# Designing an antibody Fv against a DUF3861 family protein

The target was a DUF3861 family protein from Flavobacteriales, possibly a single domain of it.

Target sequence (residues unprefixed): MGKKSNKYKLSLELIELIRPDNSEYLPIVIEFDNHDNIFKIIERMKKRNRFKTEQQSVEFAIGLKLFSEVMLKNKDNPLFE

Starting Fv (heavy chain H:, light chain L:, each numbered sequentially): VH: QVQLQQSGADLVRPGASVKLSCTASGFSIIIYYMHWVKQRPEQGLEWIGRILVGIEDAKYAPKFQDKATLTADTSSNTAYLQLSSLTSEDTAVYYCGRGIGSLSWGQGTTLTVSS VL: DIVMTQSQKLMSTSVGDRVSITCKASQIVDKDVAWYQQKPGQSPKPLIYLAKKRHTGVPDRFTGSGSGTDFTLTINNVQSDDLADYFCLQLYTDPFTFGAGTKLELK

Computed backbone of the complex, before any changes:
Amino acid sequence: MGKKSNKYKLSLELIELIRPDNSEYLPIVIEFDNHDNIFKIIERMKKRNRFKTEQQSVEFAIGLKLFSEVMLKNKDNPLFE
Amino acid sequence: QVQLQQSGADLVRPGASVKLSCTASGFSIIIYYMHWVKQRPEQGLEWIGRILVGIEDAKYAPKFQDKATLTADTSSNTAYLQLSSLTSEDTAVYYCGRGIGSLSWGQGTTLTVSS
Amino acid sequence: DIVMTQSQKLMSTSVGDRVSITCKASQIVDKDVAWYQQKPGQSPKPLIYLAKKRHTGVPDRFTGSGSGTDFTLTINNVQSDDLADYFCLQLYTDPFTFGAGTKLELK
Repeated sequence: MGKKSNKYKLSLELIELIRPDNSEYLPIVIEFDNHDNIFKIIERMKKRNRFKTEQQSVEFAIGLKLFSEVMLKNKDNPLFE
Repeated sequence: QVQLQQSGADLVRPGASVKLSCTASGFSIIIYYMHWVKQRPEQGLEWIGRILVGIEDAKYAPKFQDKATLTADTSSNTAYLQLSSLTSEDTAVYYCGRGIGSLSWGQGTTLTVSS
Repeated sequence: DIVMTQSQKLMSTSVGDRVSITCKASQIVDKDVAWYQQKPGQSPKPLIYLAKKRHTGVPDRFTGSGSGTDFTLTINNVQSDDLADYFCLQLYTDPFTFGAGTKLELK
């Protein structure tokens, strides 16, 4: 049976550098599983209105959710002491 | 030094609600899992739930789903356990804890529910 | 729910002995088991995490072993200060669950 998880995709694409360089940066796409409905978490964080913009609430929710999942999958890593 | 300081002993009547507190020092609770555990002599230790404080993501053991509410106040660095519709079965010592691979515990709060 | 069974509720021992306290999970929990020591009137103290790793400050006479379903806390050269209750906890899946505890007392 195992744990059931929602499936998500997240993409990061560079639009513009302040200081352009000769490097090309391909988009990063990650696919991950999470037990939570992250979109409901995002809506709750928007309603809390803790940040200057709604977008910052979205960024905070996604960021902390990804960070917490890495922590849980790497419990013995000294970084998380 | 990391420390969890819990609120003092409380005596309450059946049917009431109570809010127990757990204040952290030495770290910010925002990015950590905070847990709550109930201890009774004959029933032992029971995990109530955990909260990932910064996004208010709480998970509960099924038996506490309708009894407990986990919240936090990041400005005071404090986690809370609210218990509703109190009965004598809620008489226990309650611990808060921080962790993912084990728990670092507060000192406990004794709750007594007496008619 | 995963049941964590500590089959011995009470173990009598003597100073200097070697004691093994067991904990059996009703399902596989990999290595996600912690051990705690608790004395009367005190909060639990962490001893072992991830089945085998000692928490900071825990004497090396405390060792943890096992993986999967069968776990053991071994206390070598028991001291009078080791007389306490010992609990296992699985942190593999929700709800997290504790063993009922094993009390270690002096003969």

Every structure and binding effect described here was predicted by computation, not measured.

## 1. H:G54S

With H:G54S, the modelled interface deteriorated sharply relative to the starting design, the initial reference. The CDR-H2 glycine had only grazed target M45, R50, F60 and L64, and the serine variant could not be placed reliably. This position may need glycine's small size or backbone freedom.

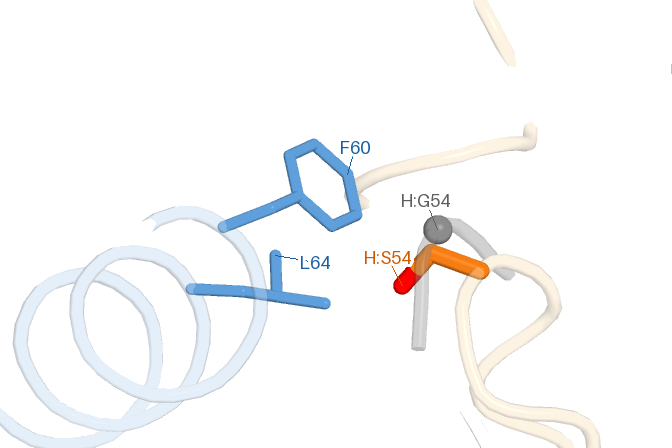
H:G54S near target F60 and L64, with the old side chain in gray, the new one in orange and target residues in blue. The close-ups each come from a single predicted structure, whose polar contacts are dashed; the discussion ignores those that don't recur across predictions.

## 2. H:K59L

H:K59L left predicted binding essentially unchanged and was not kept. The CDR-H2 lysine's salt bridge to target D36 disappeared, and leucine found no lasting partner. H:I55 and H:E56 gained packing against target M45, so the bridge was either dispensable or compensated for.

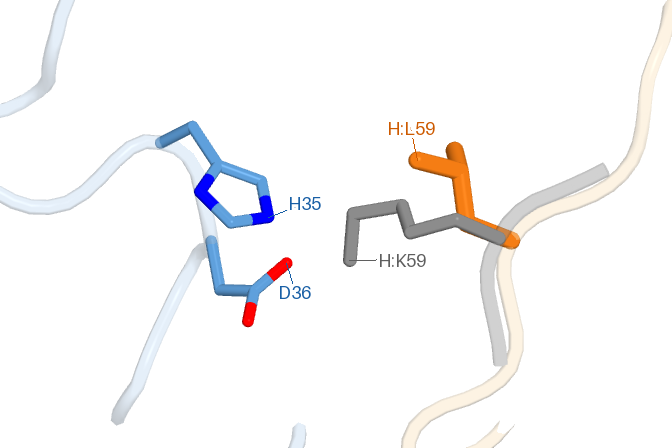
H:K59L beside target H35 and D36.

## 3. L:K31F/L:Y49R/L:Y92T

L:K31F/L:Y49R/L:Y92T scored level with the reference, which stayed. In CDR-L1, phenylalanine gave up the lysine's salt bridge to target D76. The new framework arginine formed one with target E81, which tyrosine had only brushed, and hydrogen-bonded to the target K75 backbone. L:T92 made no steady contact. The loss and gains may have cancelled.

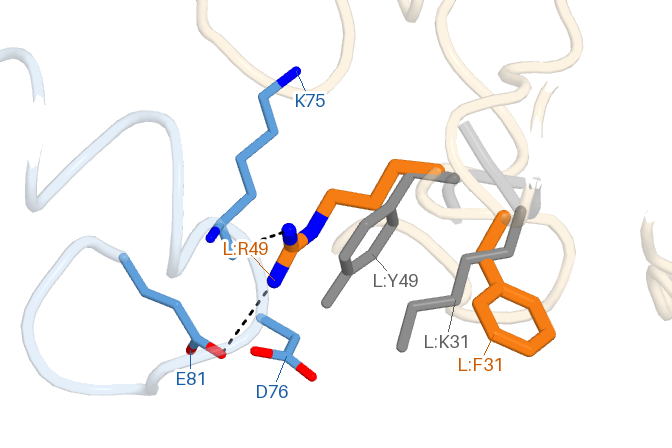
L:Y49R and L:K31F with target K75, D76 and E81.

## 4. H:I31T

H:I31T made no appreciable difference to predicted binding and was set aside. Threonine lay against target L64 and F67 as isoleucine had, although H:I55 lost its contact with target K65. A smaller, more polar β-branched residue apparently sufficed at this CDR-H1 position.

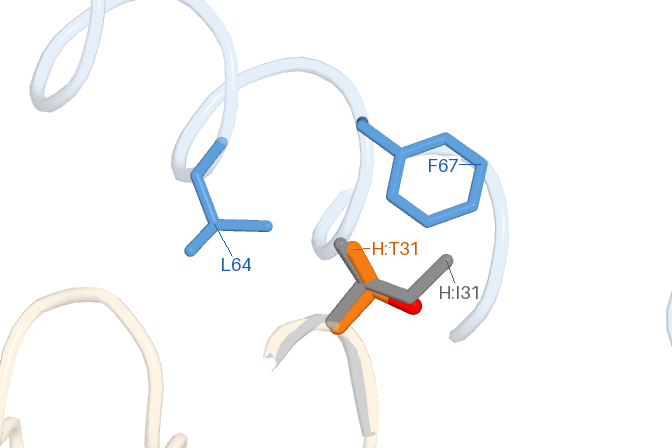
H:I31T next to target L64 and F67.

## 5. H:L52R/L:L91V

H:L52R/L:L91V was predicted to destabilize the complex severely. H:L52 had rested on target L64 and S68, and the L:L91 backbone had hydrogen-bonded to target K75. The variant had no dependable binding pose. A long, charged arginine plausibly fitted poorly against that helix, but the two edits were not separated.

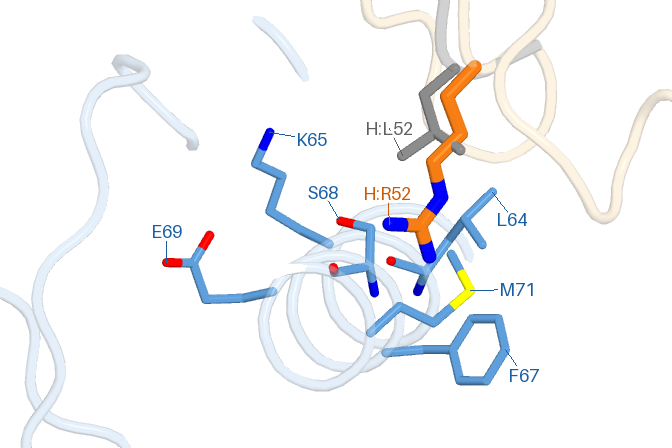
H:L52R, laid onto the earlier design's pose, among target L64, K65, F67, S68, E69 and M71.

## 6. H:D57N

H:D57N improved the modelled interface and became the reference. The CDR-H2 aspartate had formed a salt bridge with target K65 but also sat close to the negatively charged target D36. Neutral asparagine hydrogen-bonded to D36 instead, and H:I55 gained packing on target M45. Turning repulsion into a hydrogen bond probably outweighed the lost bridge.

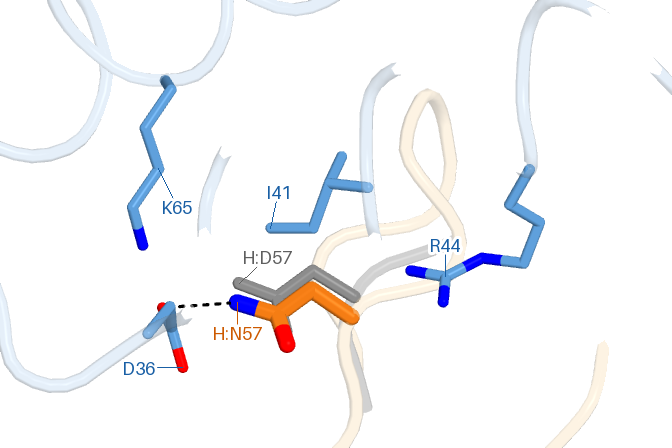
H:D57N with target D36, I41, R44 and K65.

## 7. H:I55L

H:I55L scored above the reference and was carried forward. Like isoleucine, leucine nestled among target I41, M45, F60, A61, L64 and K65 and kept a backbone hydrogen bond to target R44. The unchanged partners did not explain the gain, though leucine's branching may fit this largely hydrophobic site better.

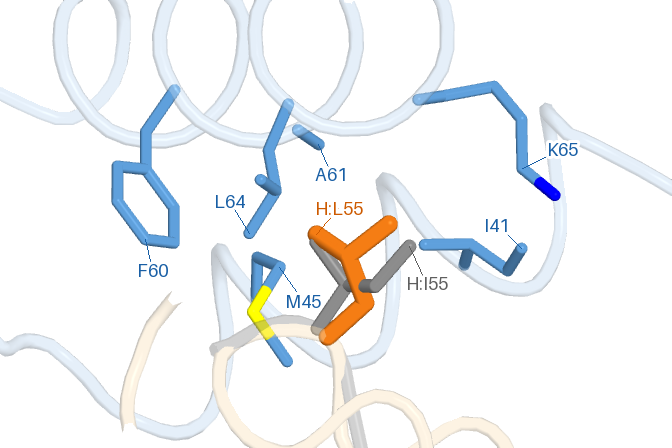
H:I55L among target I41, M45, F60, A61, L64 and K65.

## 8. H:I30V/H:Y33F/H:G101A

Predicted binding improved with H:I30V/H:Y33F/H:G101A, and all three edits entered the reference. In CDR-H1, valine preserved the contact with target F60, and phenylalanine those with target S68 and L72. In CDR-H3, alanine packed against target K75, which glycine had scarcely reached. The added methyl offered a plausible explanation but was not tested alone.

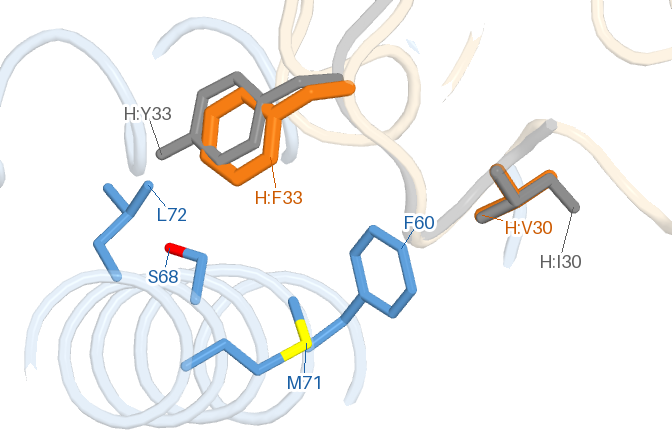
H:Y33F and H:I30V with target F60, S68, M71 and L72.

## 9. H:I31V/H:G54F/H:E56D

H:I31V/H:G54F/H:E56D scored far below the reference and gave no trustworthy pose. H:I31 had contacted target L64, while H:E56 had packed against target R44, M45 and R48 and formed salt bridges with target R48 and R50. Replacing the glycine was suspect after trial 1, but shortening the acid could also have contributed.

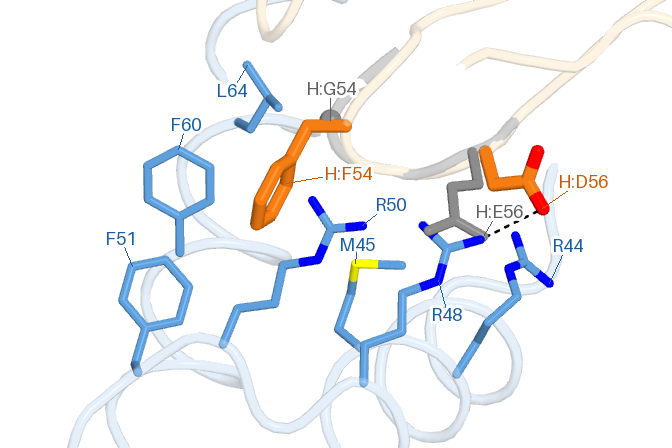
H:E56D and H:G54F near target R44, M45, R48, R50, F51, F60 and L64.

## 10. L:Y92D

L:Y92D had no clear effect on predicted binding, so the reference stood. Neither tyrosine nor aspartate held a contact with the target from this CDR-L3 position, which probably explained why the new charge mattered so little.

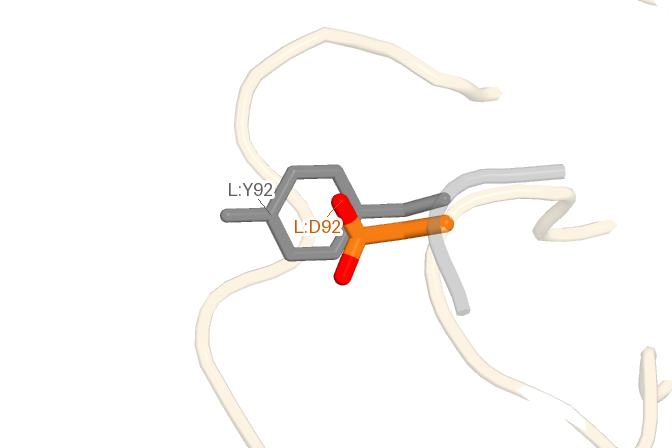
L:Y92D, with no target residue close enough to draw.

## 11. H:Y32N/L:D94L

H:Y32N/L:D94L was predicted to stabilize the complex and became the reference. Neither position, in CDR-H1 and CDR-L3 respectively, engaged the target steadily before or after. Elsewhere, H:R50 began packing against target L72. The effect may have been indirect, and the contacts did not reveal which edit was responsible.

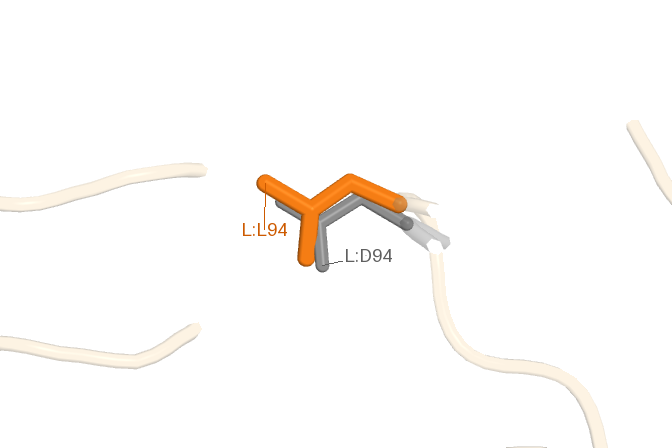
L:D94L, with no target residue near enough to show.

## 12. L:F96L

L:F96L scored about the same as the reference and was not adopted. This CDR-L3 position had no persistent target contact with either side chain. A salt bridge appeared between L:D32 and target K75 without evident benefit.

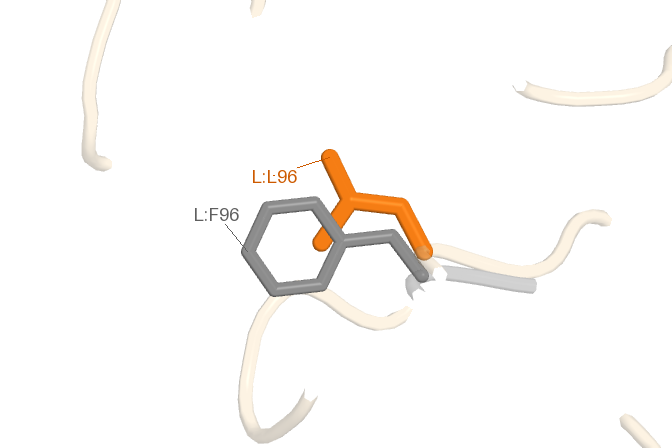
L:F96L, with no target residue within drawing range.

## 13. H:F33V/H:E56D

H:F33V/H:E56D greatly reduced predicted binding. Phenylalanine had packed on target S68 and L72, whereas valine only skimmed target M71 and L72. H:I31, H:R50 and H:L52 also lost packing along that helix. Aspartate kept the salt bridge to target R48, exchanged target R50 for R44 as its other bridging partner, and no longer packed on target M45. Either shortened side chain could have loosened the fit.

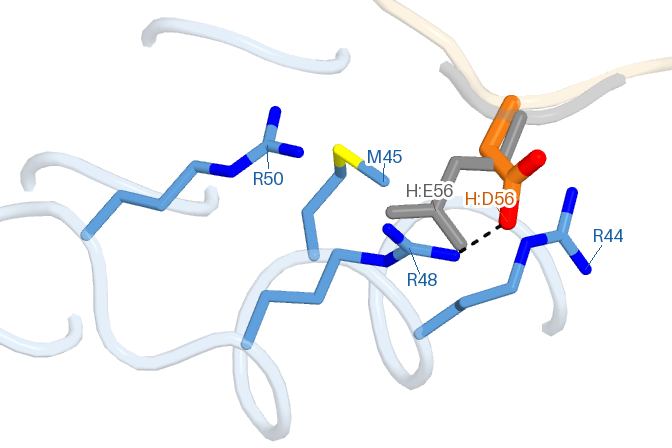
H:E56D with target R44, M45, R48 and R50.

## 14. H:G54F/L:K53Y

The modelled interface deteriorated markedly with H:G54F/L:K53Y. Phenylalanine pressed against target M45, R50, F51, F60 and L64, but neighbouring H:L55 lost target F60 and H:R50 lost target L72. In CDR-L2, tyrosine replaced none of the lysine's salt bridges to target D76 and E81. The ring may have crowded CDR-H2 despite adding contacts, and the lost charge pairing may have cost as well.

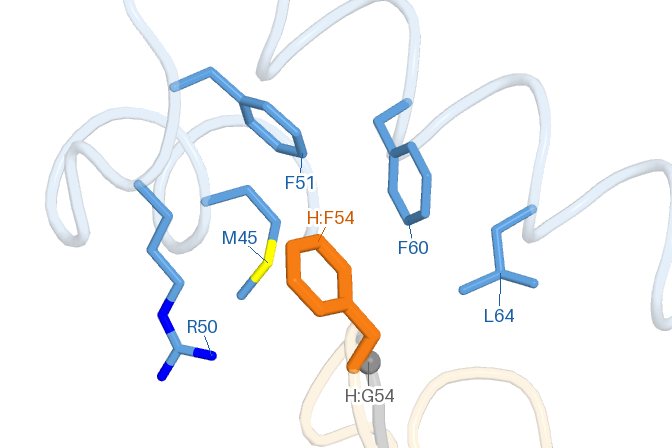
H:G54F among target M45, R50, F51, F60 and L64.

## 15. H:F33Y

H:F33Y, a return to the starting residue, left predicted binding about where it was and was not kept. Tyrosine retained target S68 and L72 and added M71. H:I31 regained target F67, while H:R50 lost target L72. Either aromatic ring seemed adequate, suggesting that the gain in trial 8 owed little to removing the hydroxyl.

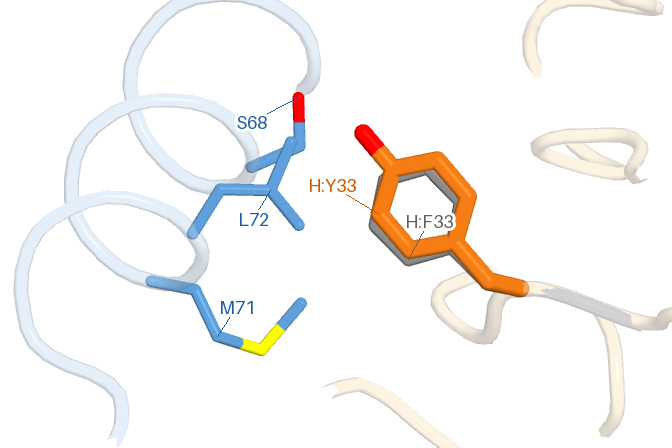
H:F33Y against target S68, M71 and L72.

## 16. H:I31T/H:S102T

H:I31T/H:S102T scored on a par with the reference, which was retained. H:T31 maintained the contact with target L64, echoing trial 4. Position H:102 in CDR-H3 had no steady partner as serine or threonine, and the L:D32 salt bridge to target K75 again appeared without an overall gain.

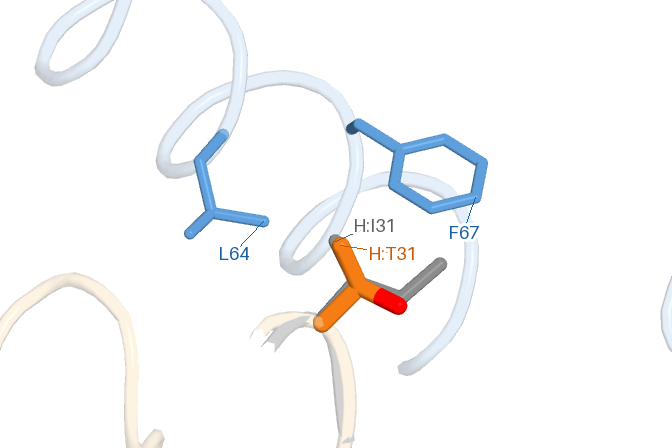
H:I31T beside target L64 and F67.

## 17. H:G54P/H:I100V/L:L50I

Predicted binding fell steeply with H:G54P/H:I100V/L:L50I. Proline packed on target F60 and L64 and made a backbone hydrogen bond to target R50, but H:E56 lost target M45. In CDR-H3, valine kept isoleucine's packing on target M71, L72 and K75 but not its backbone hydrogen bond to K75. L:I50 covered target K75 and D76 as leucine had. Loss of the glycine was again a likely cause, though the other edits could have contributed.

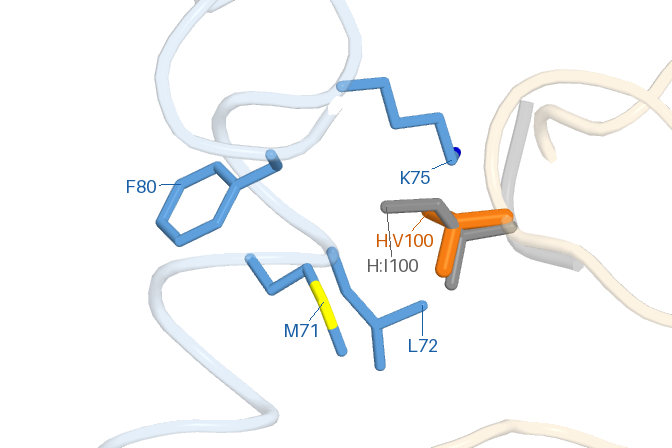
H:I100V with target M71, L72, K75 and F80.

## The resulting design

The best design came from trial 11 and carried H:I30V/H:Y32N/H:Y33F/H:I55L/H:D57N/H:G101A/L:D94L. It scored far above the starting Fv, with a confidently predicted interface.

Final Fv: VH: QVQLQQSGADLVRPGASVKLSCTASGFSIVINFMHWVKQRPEQGLEWIGRILVGLENAKYAPKFQDKATLTADTSSNTAYLQLSSLTSEDTAVYYCGRGIASLSWGQGTTLTVSS VL: DIVMTQSQKLMSTSVGDRVSITCKASQIVDKDVAWYQQKPGQSPKPLIYLAKKRHTGVPDRFTGSGSGTDFTLTINNVQSDDLADYFCLQLYTLPFTFGAGTKLELK

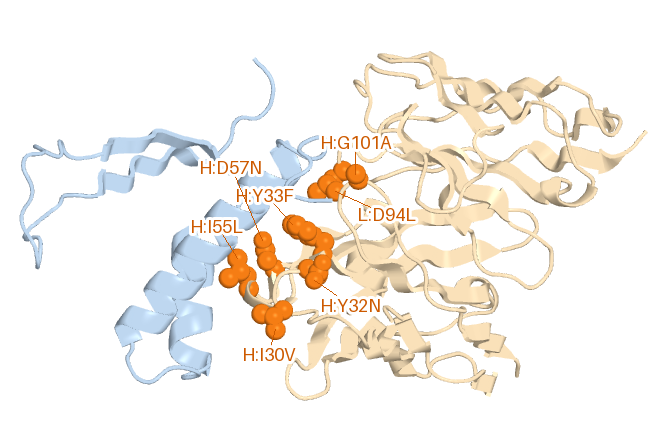
The whole final complex, with the target in pale blue, the binder in pale orange and side chains that differ from the start as orange spheres.

## What this target wants from a binder

In CDR-H2, the predictions favored leucine at H:55, set into the hydrophobic site around target I41, M45, F60, A61 and L64. They also favored neutral asparagine over an acid at H:57, beside target D36. The better designs all kept glutamate at H:56, reaching target R48 and R50, and glycine at H:54.

Along the target helix from L64 to L72, the favored designs had an aromatic ring at H:33, leucine at H:52 and isoleucine at H:100, while H:31 accepted isoleucine or threonine. H:A101 and L:L50 packed against target K75, and L:K31 and L:K53 supplied positive charge for the acidic patch of target D76 and E81. H:59, L:92 and L:96 tolerated the replacements tried.

The clearest thing to avoid was replacing H:G54: every variant with serine, phenylalanine or proline there scored far lower, although only serine was tested alone. Arginine at H:52, valine at H:33 or H:100, aspartate at H:56 and tyrosine at L:53 also warranted caution, but each appeared only alongside other edits.